Antibody Fv variants against a bacterial acyl carrier protein

An asparagine stands out in the site on this bacterial acyl carrier protein, a polar amide amid largely hydrophobic helical side chains, with glutamates nearby. The binder is an antibody Fv. All structures and outcomes described here are computed predictions, and none has been checked by experiment.

Target sequence: MTNIEKYNNAFVEVFGVEIAVLDDGFSKDSVDAWDSVHQLNIIALLEESLDIMFDPEDIMEFTSYGKGREILKKYDVEL

Starting design: VH: QVQLVQSGAEVKKPGASVKVSCKAFGYSFILFTIHWVRQAPGQGLEWVGWILLYDGDTNYAQKFQGRVTMTRDTSISTAYMELSRLRSDDTAVYYCARSFPLRGELDIWGQGTMVTVSS VL: DIQMTQSPSSVSASVGDRVTIACRASESITNGVNWYQQRPGKAPQLLIYATTNLQSGVPSRFSGSGSGTDFTLTINSLQPEDFATYYCQQGDDGRLTFGGGTKLEIK

The two are predicted to dock like this:
Amino acid sequence: MTNIEKYNNAFVEVFGVEIAVLDDGFSKDSVDAWDSVHQLNIIALLEESLDIMFDPEDIMEFTSYGKGREILKKYDVEL
Amino acid sequence: QVQLVQSGAEVKKPGASVKVSCKAFGYSFILFTIHWVRQAPGQGLEWVGWILLYDGDTNYAQKFQGRVTMTRDTSISTAYMELSRLRSDDTAVYYCARSFPLRGELDIWGQGTMVTVSS
Amino acid sequence: DIQMTQSPSSVSASVGDRVTIACRASESITNGVNWYQQRPGKAPQLLIYATTNLQSGVPSRFSGSGSGTDFTLTINSLQPEDFATYYCQQGDDGRLTFGGGTKLEIK
């Protein structure tokens, strides 16, 4: 799978959504189901599929699809 | 490699307590849930409870409520289960196992810890 | 709590056989059923999660199906290493329950 496919799949698996709804506005503020436990699940899936380990600050700041894309640049992951 | 390693076998008398440890290797410990599952000799699997390692939140099976305490030490990637007021029917192998938060499948299991309660 | 009733409790079969193990939930479940294999003296191992998904490293001769209250594990073309005990499990309400187990023995 490509990096963007891995990224999108984490959201699809955790939130049960279709890829078509994923954009930079898909966030804790716009998605009722997005709470701390869902956020941890996204991060755990990405760590395993992308073979990275997020810093604690990045875990806390990973509050949207768009924010996650920006955070991954820190880890040299191109989507 | 991803694994869970548990503390060694314990022999206890009725009325005592036991504390079993479960140390995680090869993954980000804090992001997951640790479940405890026991198996009496010749019997099936029985869920004891879980702990969410990020914040220490717990959920115990009703049968164990009031007798079990699950804790963790994130600095050494270790989860604990303490069972008090032991009786002979608590004799079992106690497993720790990992799941993703919000998911119920147990994808990585420890090797098990035999706890024997005998007078 | 949701109870899981597993059948049969034991089955005797030969290498090459096809075996189906059933699991029934006491009420409808939406997150599916997980299946585990346990060899004597070993910890259980995850085979299938969310009813149909094969865990990484599990042979394709294992498959799962079902919905609502009725779920099955199927093992096609049994191999010698498949003789073990199998458990179904659900976690719909954040509390896990296991079936009673099915011991698969060599005939």
């Amino acid at each position: 799978m490509t990096n963007i496919e891995k990224y999108n799949n984490a959201f699809v698996e955790v939130f049960g959504v279709e890829i078509a709804v994923l954009d930079d506005g898909f966030s804790k503020d716009s998605v009722d189901a997005w709470d701390s436990v869902h956020q941890l699940n996204i991060i755990a899936l990405l760590e395993e599929s992308l073979d990275i380990m997020f810093d604690p600050e990045d875990i806390m700041e990973f509050t949207s699809y768009g924010k996650g894309r920006e955070i991954l640049k820190k880890y040299d992951v191109e989507l | 490699q991803v694994q869970l390693v548990q503390s060694g076998a314990e022999v206890k008398k009725p009325g005592a307590s036991v504390k079993v440890s479960c140390k995680a290797f090869g993954y980000s410990f804090i992001l997951f849930t640790i479940h405890w599952v026991r198996q009496a000799p010749g019997q099936g699997l029985e869920w004891v409870g879980w702990i969410l390692l990020y914040d220490g939140d717990t959920n115990y099976a009703q049968k164990f409520q009031g007798r079990v305490t699950m804790t963790r030490d994130t600095s050494i990637s270790t989860a604990y289960m303490e069972l008090s007021r032991l009786r002979s029917d608590d004799t079992a192998v106690y497993y720790c196992a990992r799941s993703f938060p919000l998911r119920g499948e147990l994808d990585i299991w420890g090797q098990g810890t035999m706890v024997t309660v005998s007078s | 709590d949701i109870q899981m009733t597993q059948s049969p409790s034991s089955v005797s079969a030969s290498v090459g056989d096809r075996v189906t193990i059933a699991c029934r939930a006491s009420e409808s479940i939406t997150n599916g059923v997980n299946w585990y294999q346990q060899r004597p003296g070993k910890a259980p191992q995850l085979l299938i999660y969310a009813t149909t998904n094969l865990q990484s490293g599990v042979p394709s001769r294992f498959s799962g199906s079902g919905s609502g209250t009725d779920f099955t594990l199927t093992i096609n073309s049994l191999q010698p290493e498949d003789f073990a005990t199998y458990y179904c499990q659900q976690g719909d309400d954040g509390r896990l329950t296991f079936g009673g187990g099915t011991k698969l023995e060599i005939k």

Numbering is sequential along each chain and follows no antibody scheme. Each round modifies the incumbent, the best design so far, and is judged against it.

Round 1 makes the heavy-chain replacement p.Phe32Val in CDR-H1, where the phenylalanine rests against target Ala44. The result is a large predicted loss, and the starting design stays. The variant has no reliable modelled pose, so its contacts cannot be read. Valine may be too short to span the distance to the target helix.

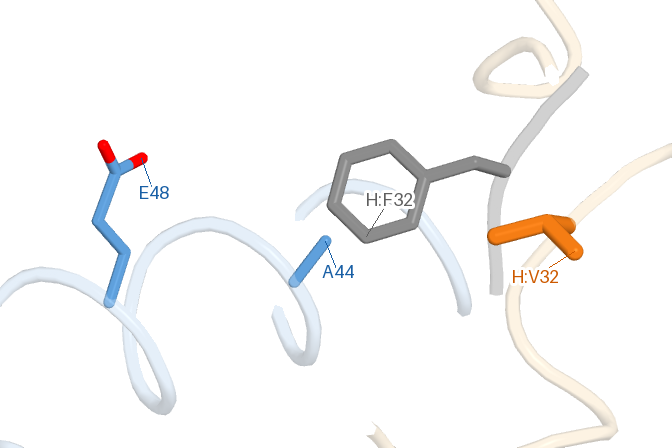
Heavy-chain p.Phe32Val near target Ala44 and Glu48, with the old side chain in gray, the new one in orange and target residues in blue. These views use one predicted model apiece and draw its polar contacts as dashes; only those that persist from model to model count as bonds in the text.

Round 2 tries heavy-chain p.Ser28Ile/p.Arg98Gln. Ser28 in CDR-H1 hydrogen-bonds to target Glu47, and Arg98 in CDR-H3 forms a salt bridge with target Glu48. The pair is computed to be strongly unfavorable and is dropped. No dependable complex emerges. Isoleucine lacks a hydroxyl and glutamine lacks a charge, so either could weaken the hold on this acidic patch.

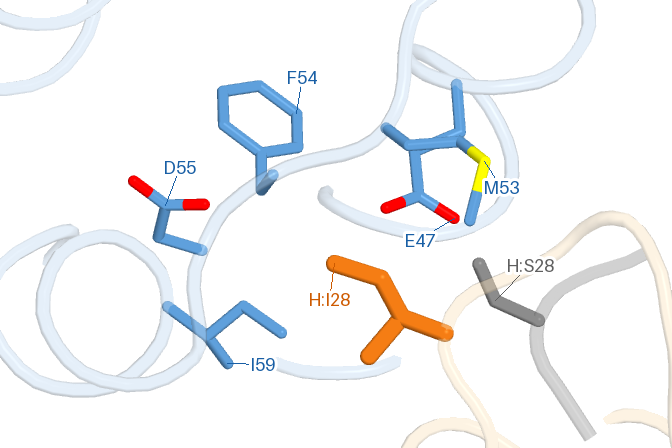
Heavy-chain p.Ser28Ile with target Glu47, Met53, Phe54, Asp55 and Ile59.

Round 3 combines heavy-chain p.Pro101Val with light-chain p.Thr51Asn/p.Asn53Lys. The CDR-H3 proline lies against target Asn41, while the light-chain residues, both in CDR-L2, have no consistent contact with the target. A large loss is predicted, leaving the incumbent in place. The variant cannot be positioned with confidence. Removing a proline that both touches the target and restrains its loop is a plausible cause, though the light-chain replacements may contribute.

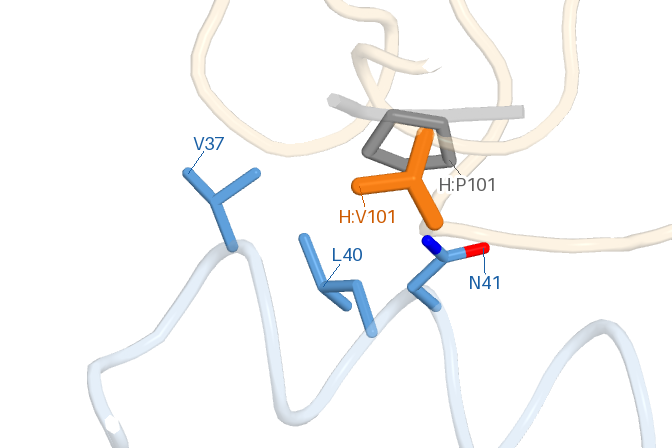
Heavy-chain p.Pro101Val, laid onto the earlier design's pose, with target Val37, Leu40 and Asn41.

Round 4 introduces heavy-chain p.Leu31Val/p.Leu52Val/p.Arg98Lys. Leu31 in CDR-H1 sits among target Ile43, Ala44, Glu47 and Ile59, Leu52 in CDR-H2 grazes target Val37, and Arg98 pairs with target Glu48. This set is computed to be highly unfavorable and is not kept. Its placement on the target is uncertain. Shortening these side chains together may leave the interface underfilled, but the effect cannot be assigned to any one of them.

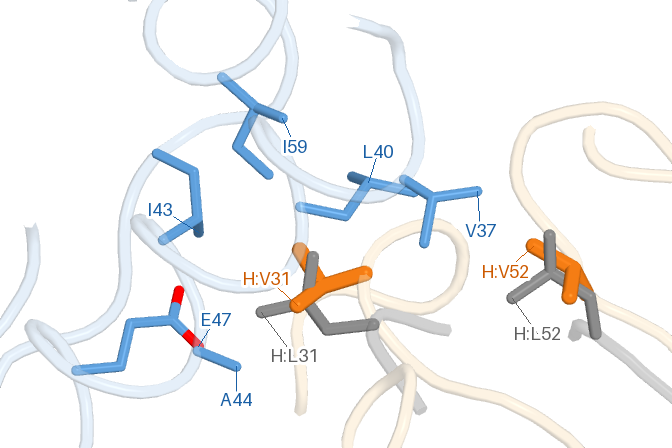
Heavy-chain p.Leu31Val/p.Leu52Val with target Val37, Leu40, Ile43, Ala44, Glu47 and Ile59.

Round 5 tests heavy-chain p.Phe32Arg/p.Ser99Ala. Phe32 contacts target Ala44, and Ser99 in CDR-H3 has no regular partner on the target. The outcome is a predicted gain, and this variant becomes the incumbent. Arg32 keeps the contact with target Ala44, while Ala99 remains unengaged. Elsewhere, heavy-chain Ile30 now meets target Ile59 and heavy-chain Leu31 reaches target Leu40, although heavy-chain Asp107 comes close to the like charge of target Glu48. Arginine may supply the reach that valine lacks, along with a charge suited to the acidic surroundings, but its share of the gain cannot be separated from that of the alanine.

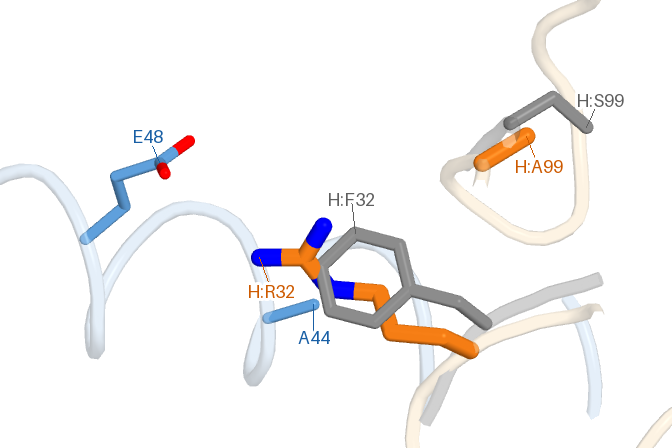
Heavy-chain p.Phe32Arg/p.Ser99Ala with target Ala44 and Glu48.

Round 6 makes heavy-chain p.Gly104Thr in CDR-H3, where the glycine has no lasting contact with the target. This brings a large predicted gain and is carried forward. The threonine has no lasting contact either, but nearby heavy-chain Leu102 acquires a backbone hydrogen bond to target Asn41. The benefit is probably indirect: a beta-branched residue allows fewer backbone shapes than glycine and may hold the loop in one that suits the asparagine.

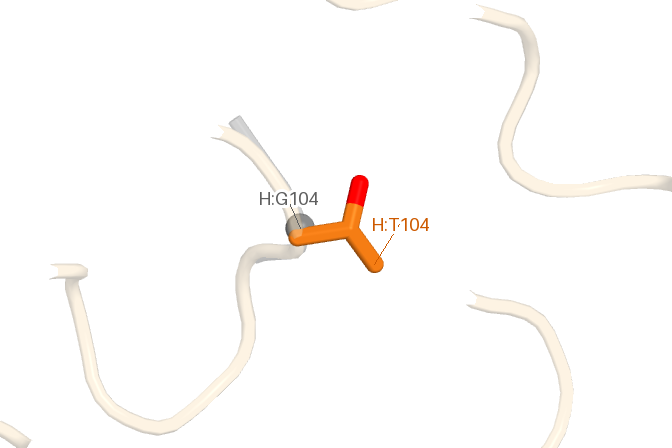
Heavy-chain p.Gly104Thr, with no target residue near enough to be drawn.

Round 7 tries heavy-chain p.Ile30Val/p.Phe100Ser. Ile30 in CDR-H1 leans on target Ile59, and Phe100 in CDR-H3 covers target Asn41, Ala44 and Leu45. The predicted loss is large, so the incumbent stands. No trustworthy pose is obtained. Exchanging an aromatic ring for a small polar group probably uncovers part of the helix face, and trimming the isoleucine may add to the cost.

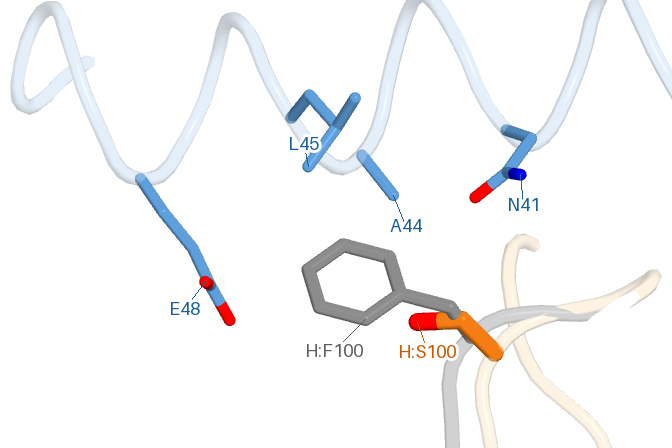
Heavy-chain p.Phe100Ser with target Asn41, Ala44, Leu45 and Glu48.

Round 8 takes heavy-chain p.Leu31Val alone. In the incumbent, this leucine touches target Leu40, Ile43, Ala44, Glu47 and Ile59. The replacement is computed to be favorable and is retained. Valine keeps the hydrophobic partners while withdrawing from target Glu47, and heavy-chain Leu52 now settles against target Leu40. The smaller side chain appears to fit the nonpolar patch without crowding the carboxylate. The loss in round 4 therefore probably reflects the accompanying replacements or the earlier sequence background.

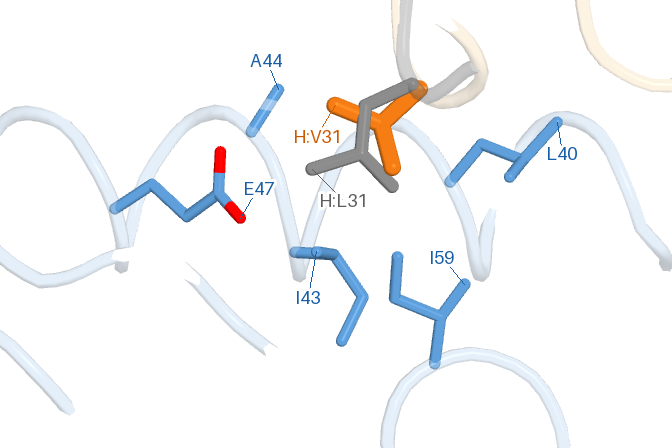
Heavy-chain p.Leu31Val with target Leu40, Ile43, Ala44, Glu47 and Ile59.

Round 9 introduces heavy-chain p.Tyr27Leu in CDR-H1, where the tyrosine only brushes target Met53. The change is computed to be strongly unfavorable and is discarded. The variant finds no well-defined position on the target, and so marginal a contact does not explain the size of the loss. The aromatic ring may instead support the shape of CDR-H1.

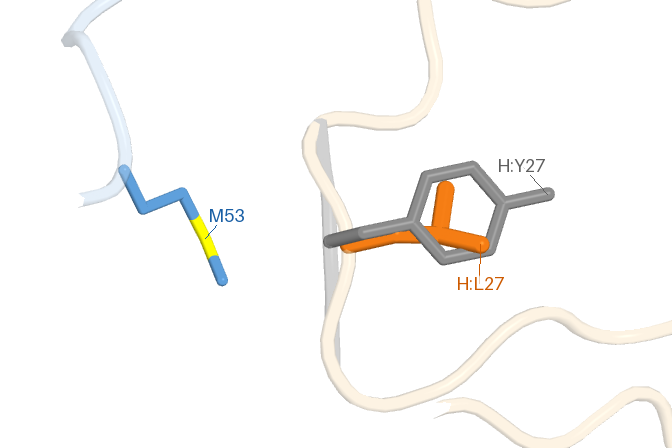
Heavy-chain p.Tyr27Leu with target Met53.

Round 10 tests heavy-chain p.Arg32Lys/p.Phe100Met/p.Leu102Tyr. Arg32 touches target Ala44 and by now also forms a salt bridge with target Glu48. Phe100 lies over target Ala44 and Leu45. Leu102 nestles against target Val37, His38 and Asn41, with its backbone bond to the last. Together the replacements give a large predicted loss, and none is adopted. The modelled complex is too uncertain to interpret. Lysine offers fewer hydrogen-bond donors, methionine gives up a flat ring and tyrosine adds bulk, any of which could matter.

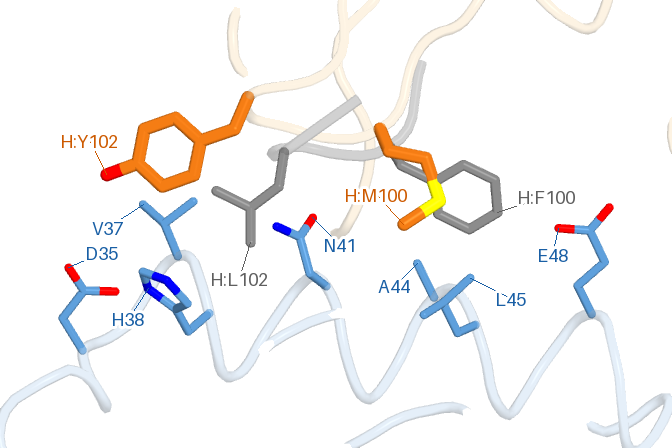
Heavy-chain p.Phe100Met/p.Leu102Tyr with target Asp35, Val37, His38, Asn41, Ala44, Leu45 and Glu48.

Round 11 makes heavy-chain p.Leu102Ser, at the CDR-H3 leucine that contacts target Val37, His38 and Asn41. A large predicted loss follows, and leucine stays. Serine manages only a glancing contact with target Val37, and the backbone hydrogen bond to target Asn41 is gone. The leucine side chain likely seats the loop so that its backbone can reach the asparagine. A need for a medium-sized hydrophobic residue would also be consistent with the tyrosine variant of round 10.

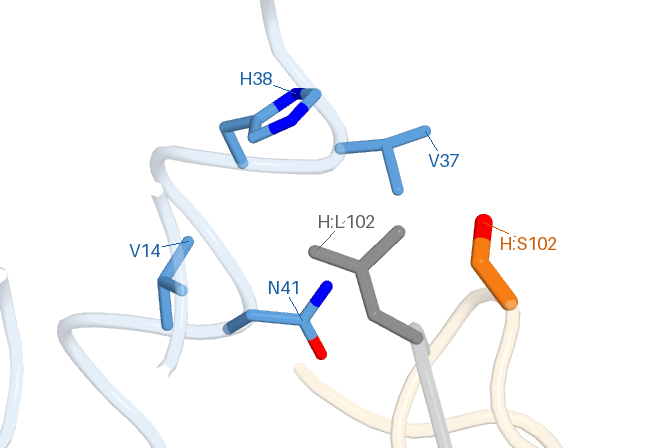
Heavy-chain p.Leu102Ser with target Val14, Val37, His38 and Asn41.

Round 12 tries heavy-chain p.Pro101Asn. The proline at this stage rests on target Leu40 and Asn41. The replacement is computed to be highly unfavorable, and the incumbent is unchanged. The new asparagine touches target Val37 and makes a backbone hydrogen bond to target Asn41, and heavy-chain Tyr54 also reaches that valine. However, heavy-chain Ile30, Leu52 and Leu102 part from target Ile59, Leu40 and His38, respectively. Proline seems to set a loop geometry on which the wider interface depends, and the new contacts apparently do not compensate.

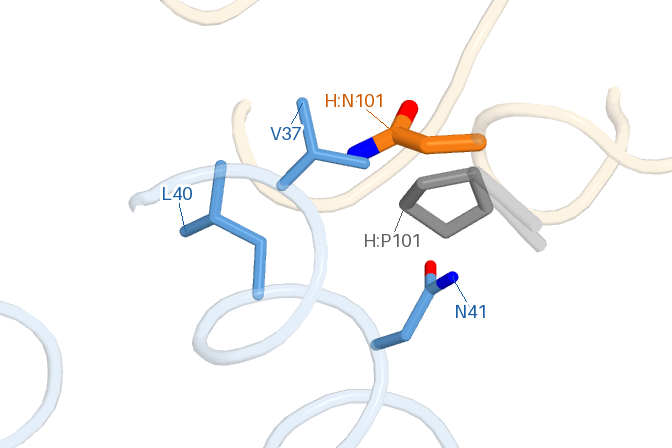
Heavy-chain p.Pro101Asn with target Val37, Leu40 and Asn41.

Round 13 introduces heavy-chain p.Val31Ile, where the valine contacts target Leu40, Ile43, Ala44 and Ile59. This is a predicted loss, though milder than the preceding ones, and valine is kept. Isoleucine preserves those contacts and extends to target Glu47, as leucine does. Both larger residues touch the glutamate and both fare worse than valine, which suggests that extra hydrocarbon here crowds the charged group or shields it from water.

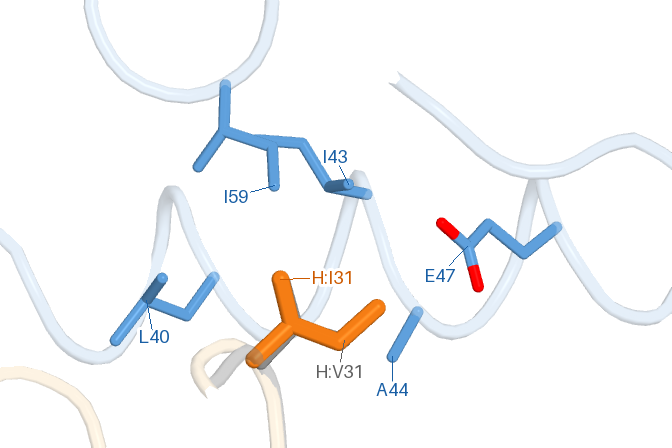
Heavy-chain p.Val31Ile with target Leu40, Ile43, Ala44, Glu47 and Ile59.

Round 14 combines heavy-chain p.Arg32Lys/p.Pro101Val. Arg32 engages target Ala44 and Glu48, and Pro101 meets target Leu40 and Asn41. The combination is computed to be strongly unfavorable and is set aside. Lysine preserves both the packing and the salt bridge. Valine touches target Val37 and bonds through its backbone to target Asn41, while heavy-chain Phe100 gains contact with target Glu48. Heavy-chain Leu52 leaves target Leu40, and heavy-chain Leu102 loses target His38 and its own backbone bond to target Asn41. The resemblance to round 12 points to removal of the proline, although a cost from lysine is not excluded.

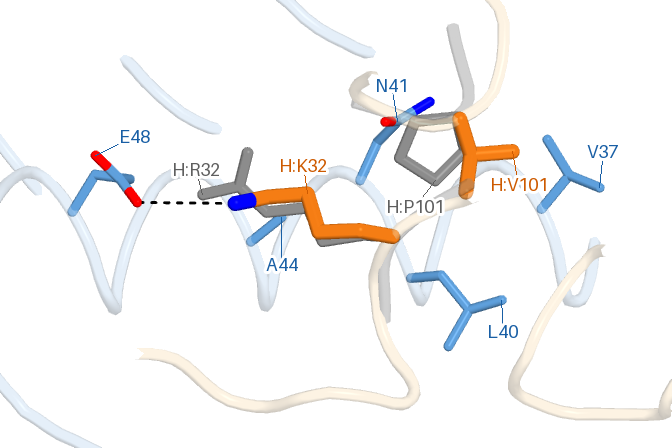
Heavy-chain p.Arg32Lys/p.Pro101Val with target Val37, Leu40, Asn41, Ala44 and Glu48.

Round 15 tests heavy-chain p.Tyr27Phe/p.Ser28Asn/p.Arg103Lys. Tyr27 skims target Met53, Ser28 hydrogen-bonds to target Glu47, and Arg103 in CDR-H3 forms a salt bridge with target Glu13. The set yields a predicted gain and becomes the incumbent. Phe27 keeps the light contact and, unlike the leucine of round 9, an aromatic ring. Asn28 retains the hydrogen bond to target Glu47, also lies against that residue, and adds a hydrogen bond to the backbone of target Phe54. Lys103 maintains the salt bridge and now packs alongside target Glu13. The added contacts plausibly account for the gain, but no single replacement can be credited.

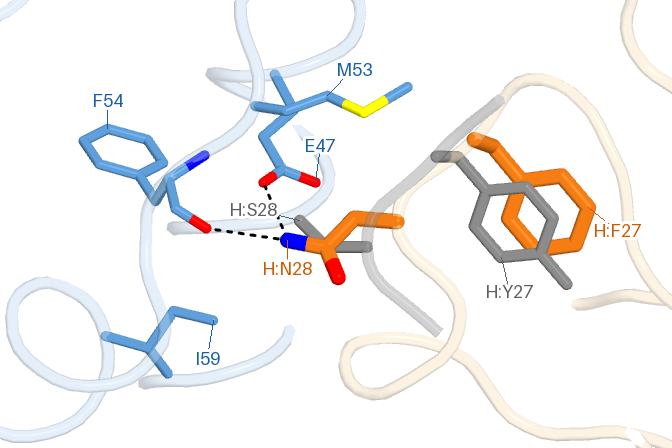
Heavy-chain p.Tyr27Phe/p.Ser28Asn with target Glu47, Met53, Phe54 and Ile59.

The round 15 variant is the best design overall, with a large predicted gain over the start and a confidently modelled interface. It carries heavy-chain p.Tyr27Phe/p.Ser28Asn/p.Leu31Val/p.Phe32Arg/p.Ser99Ala/p.Arg103Lys/p.Gly104Thr and an unchanged light chain.

Final design: VH: QVQLVQSGAEVKKPGASVKVSCKAFGFNFIVRTIHWVRQAPGQGLEWVGWILLYDGDTNYAQKFQGRVTMTRDTSISTAYMELSRLRSDDTAVYYCARAFPLKTELDIWGQGTMVTVSS VL: DIQMTQSPSSVSASVGDRVTIACRASESITNGVNWYQQRPGKAPQLLIYATTNLQSGVPSRFSGSGSGTDFTLTINSLQPEDFATYYCQQGDDGRLTFGGGTKLEIK

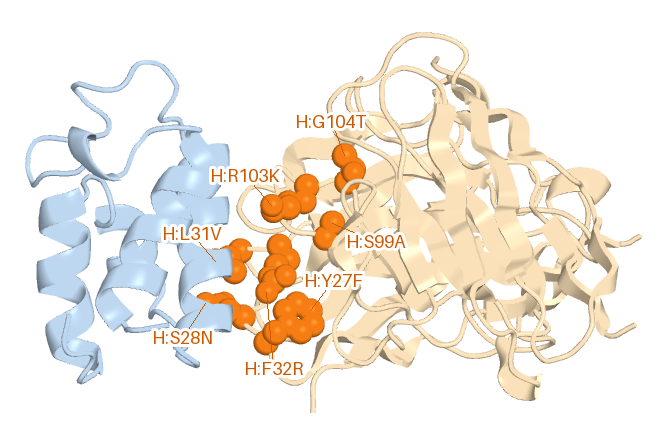
The whole final complex, with the target in pale blue, the binder in pale orange and side chains that differ from the start as orange spheres.

The predictions favor a heavy-chain surface that covers the target's hydrophobic helix face with closely fitted side chains. Heavy-chain Val31 suits the patch formed by target Leu40, Ile43, Ala44 and Ile59, supported by heavy-chain Ile30, Leu52 and Tyr54. In CDR-H3, the favored arrangement has aromatic Phe100 over target Ala44 and Leu45, rigid Pro101, and Leu102 against target Val37 and His38 with its backbone bonded to target Asn41. Heavy-chain Thr104 and an aromatic residue at heavy-chain position 27 appear to help through loop shape.

Around this core, the predictions favor hydrogen-bond donors and positive charges: heavy-chain Asn28 toward target Glu47 and the Phe54 backbone, heavy-chain Arg32 and Arg98 toward target Glu48, and heavy-chain Lys103 toward target Glu13, although these preferences rest on combined replacements. The heavy-chain choices expected to weaken binding are leucine at 27, leucine or isoleucine in place of valine at 31, valine at 32, removal of the proline at 101, serine at 102 and glycine at 104.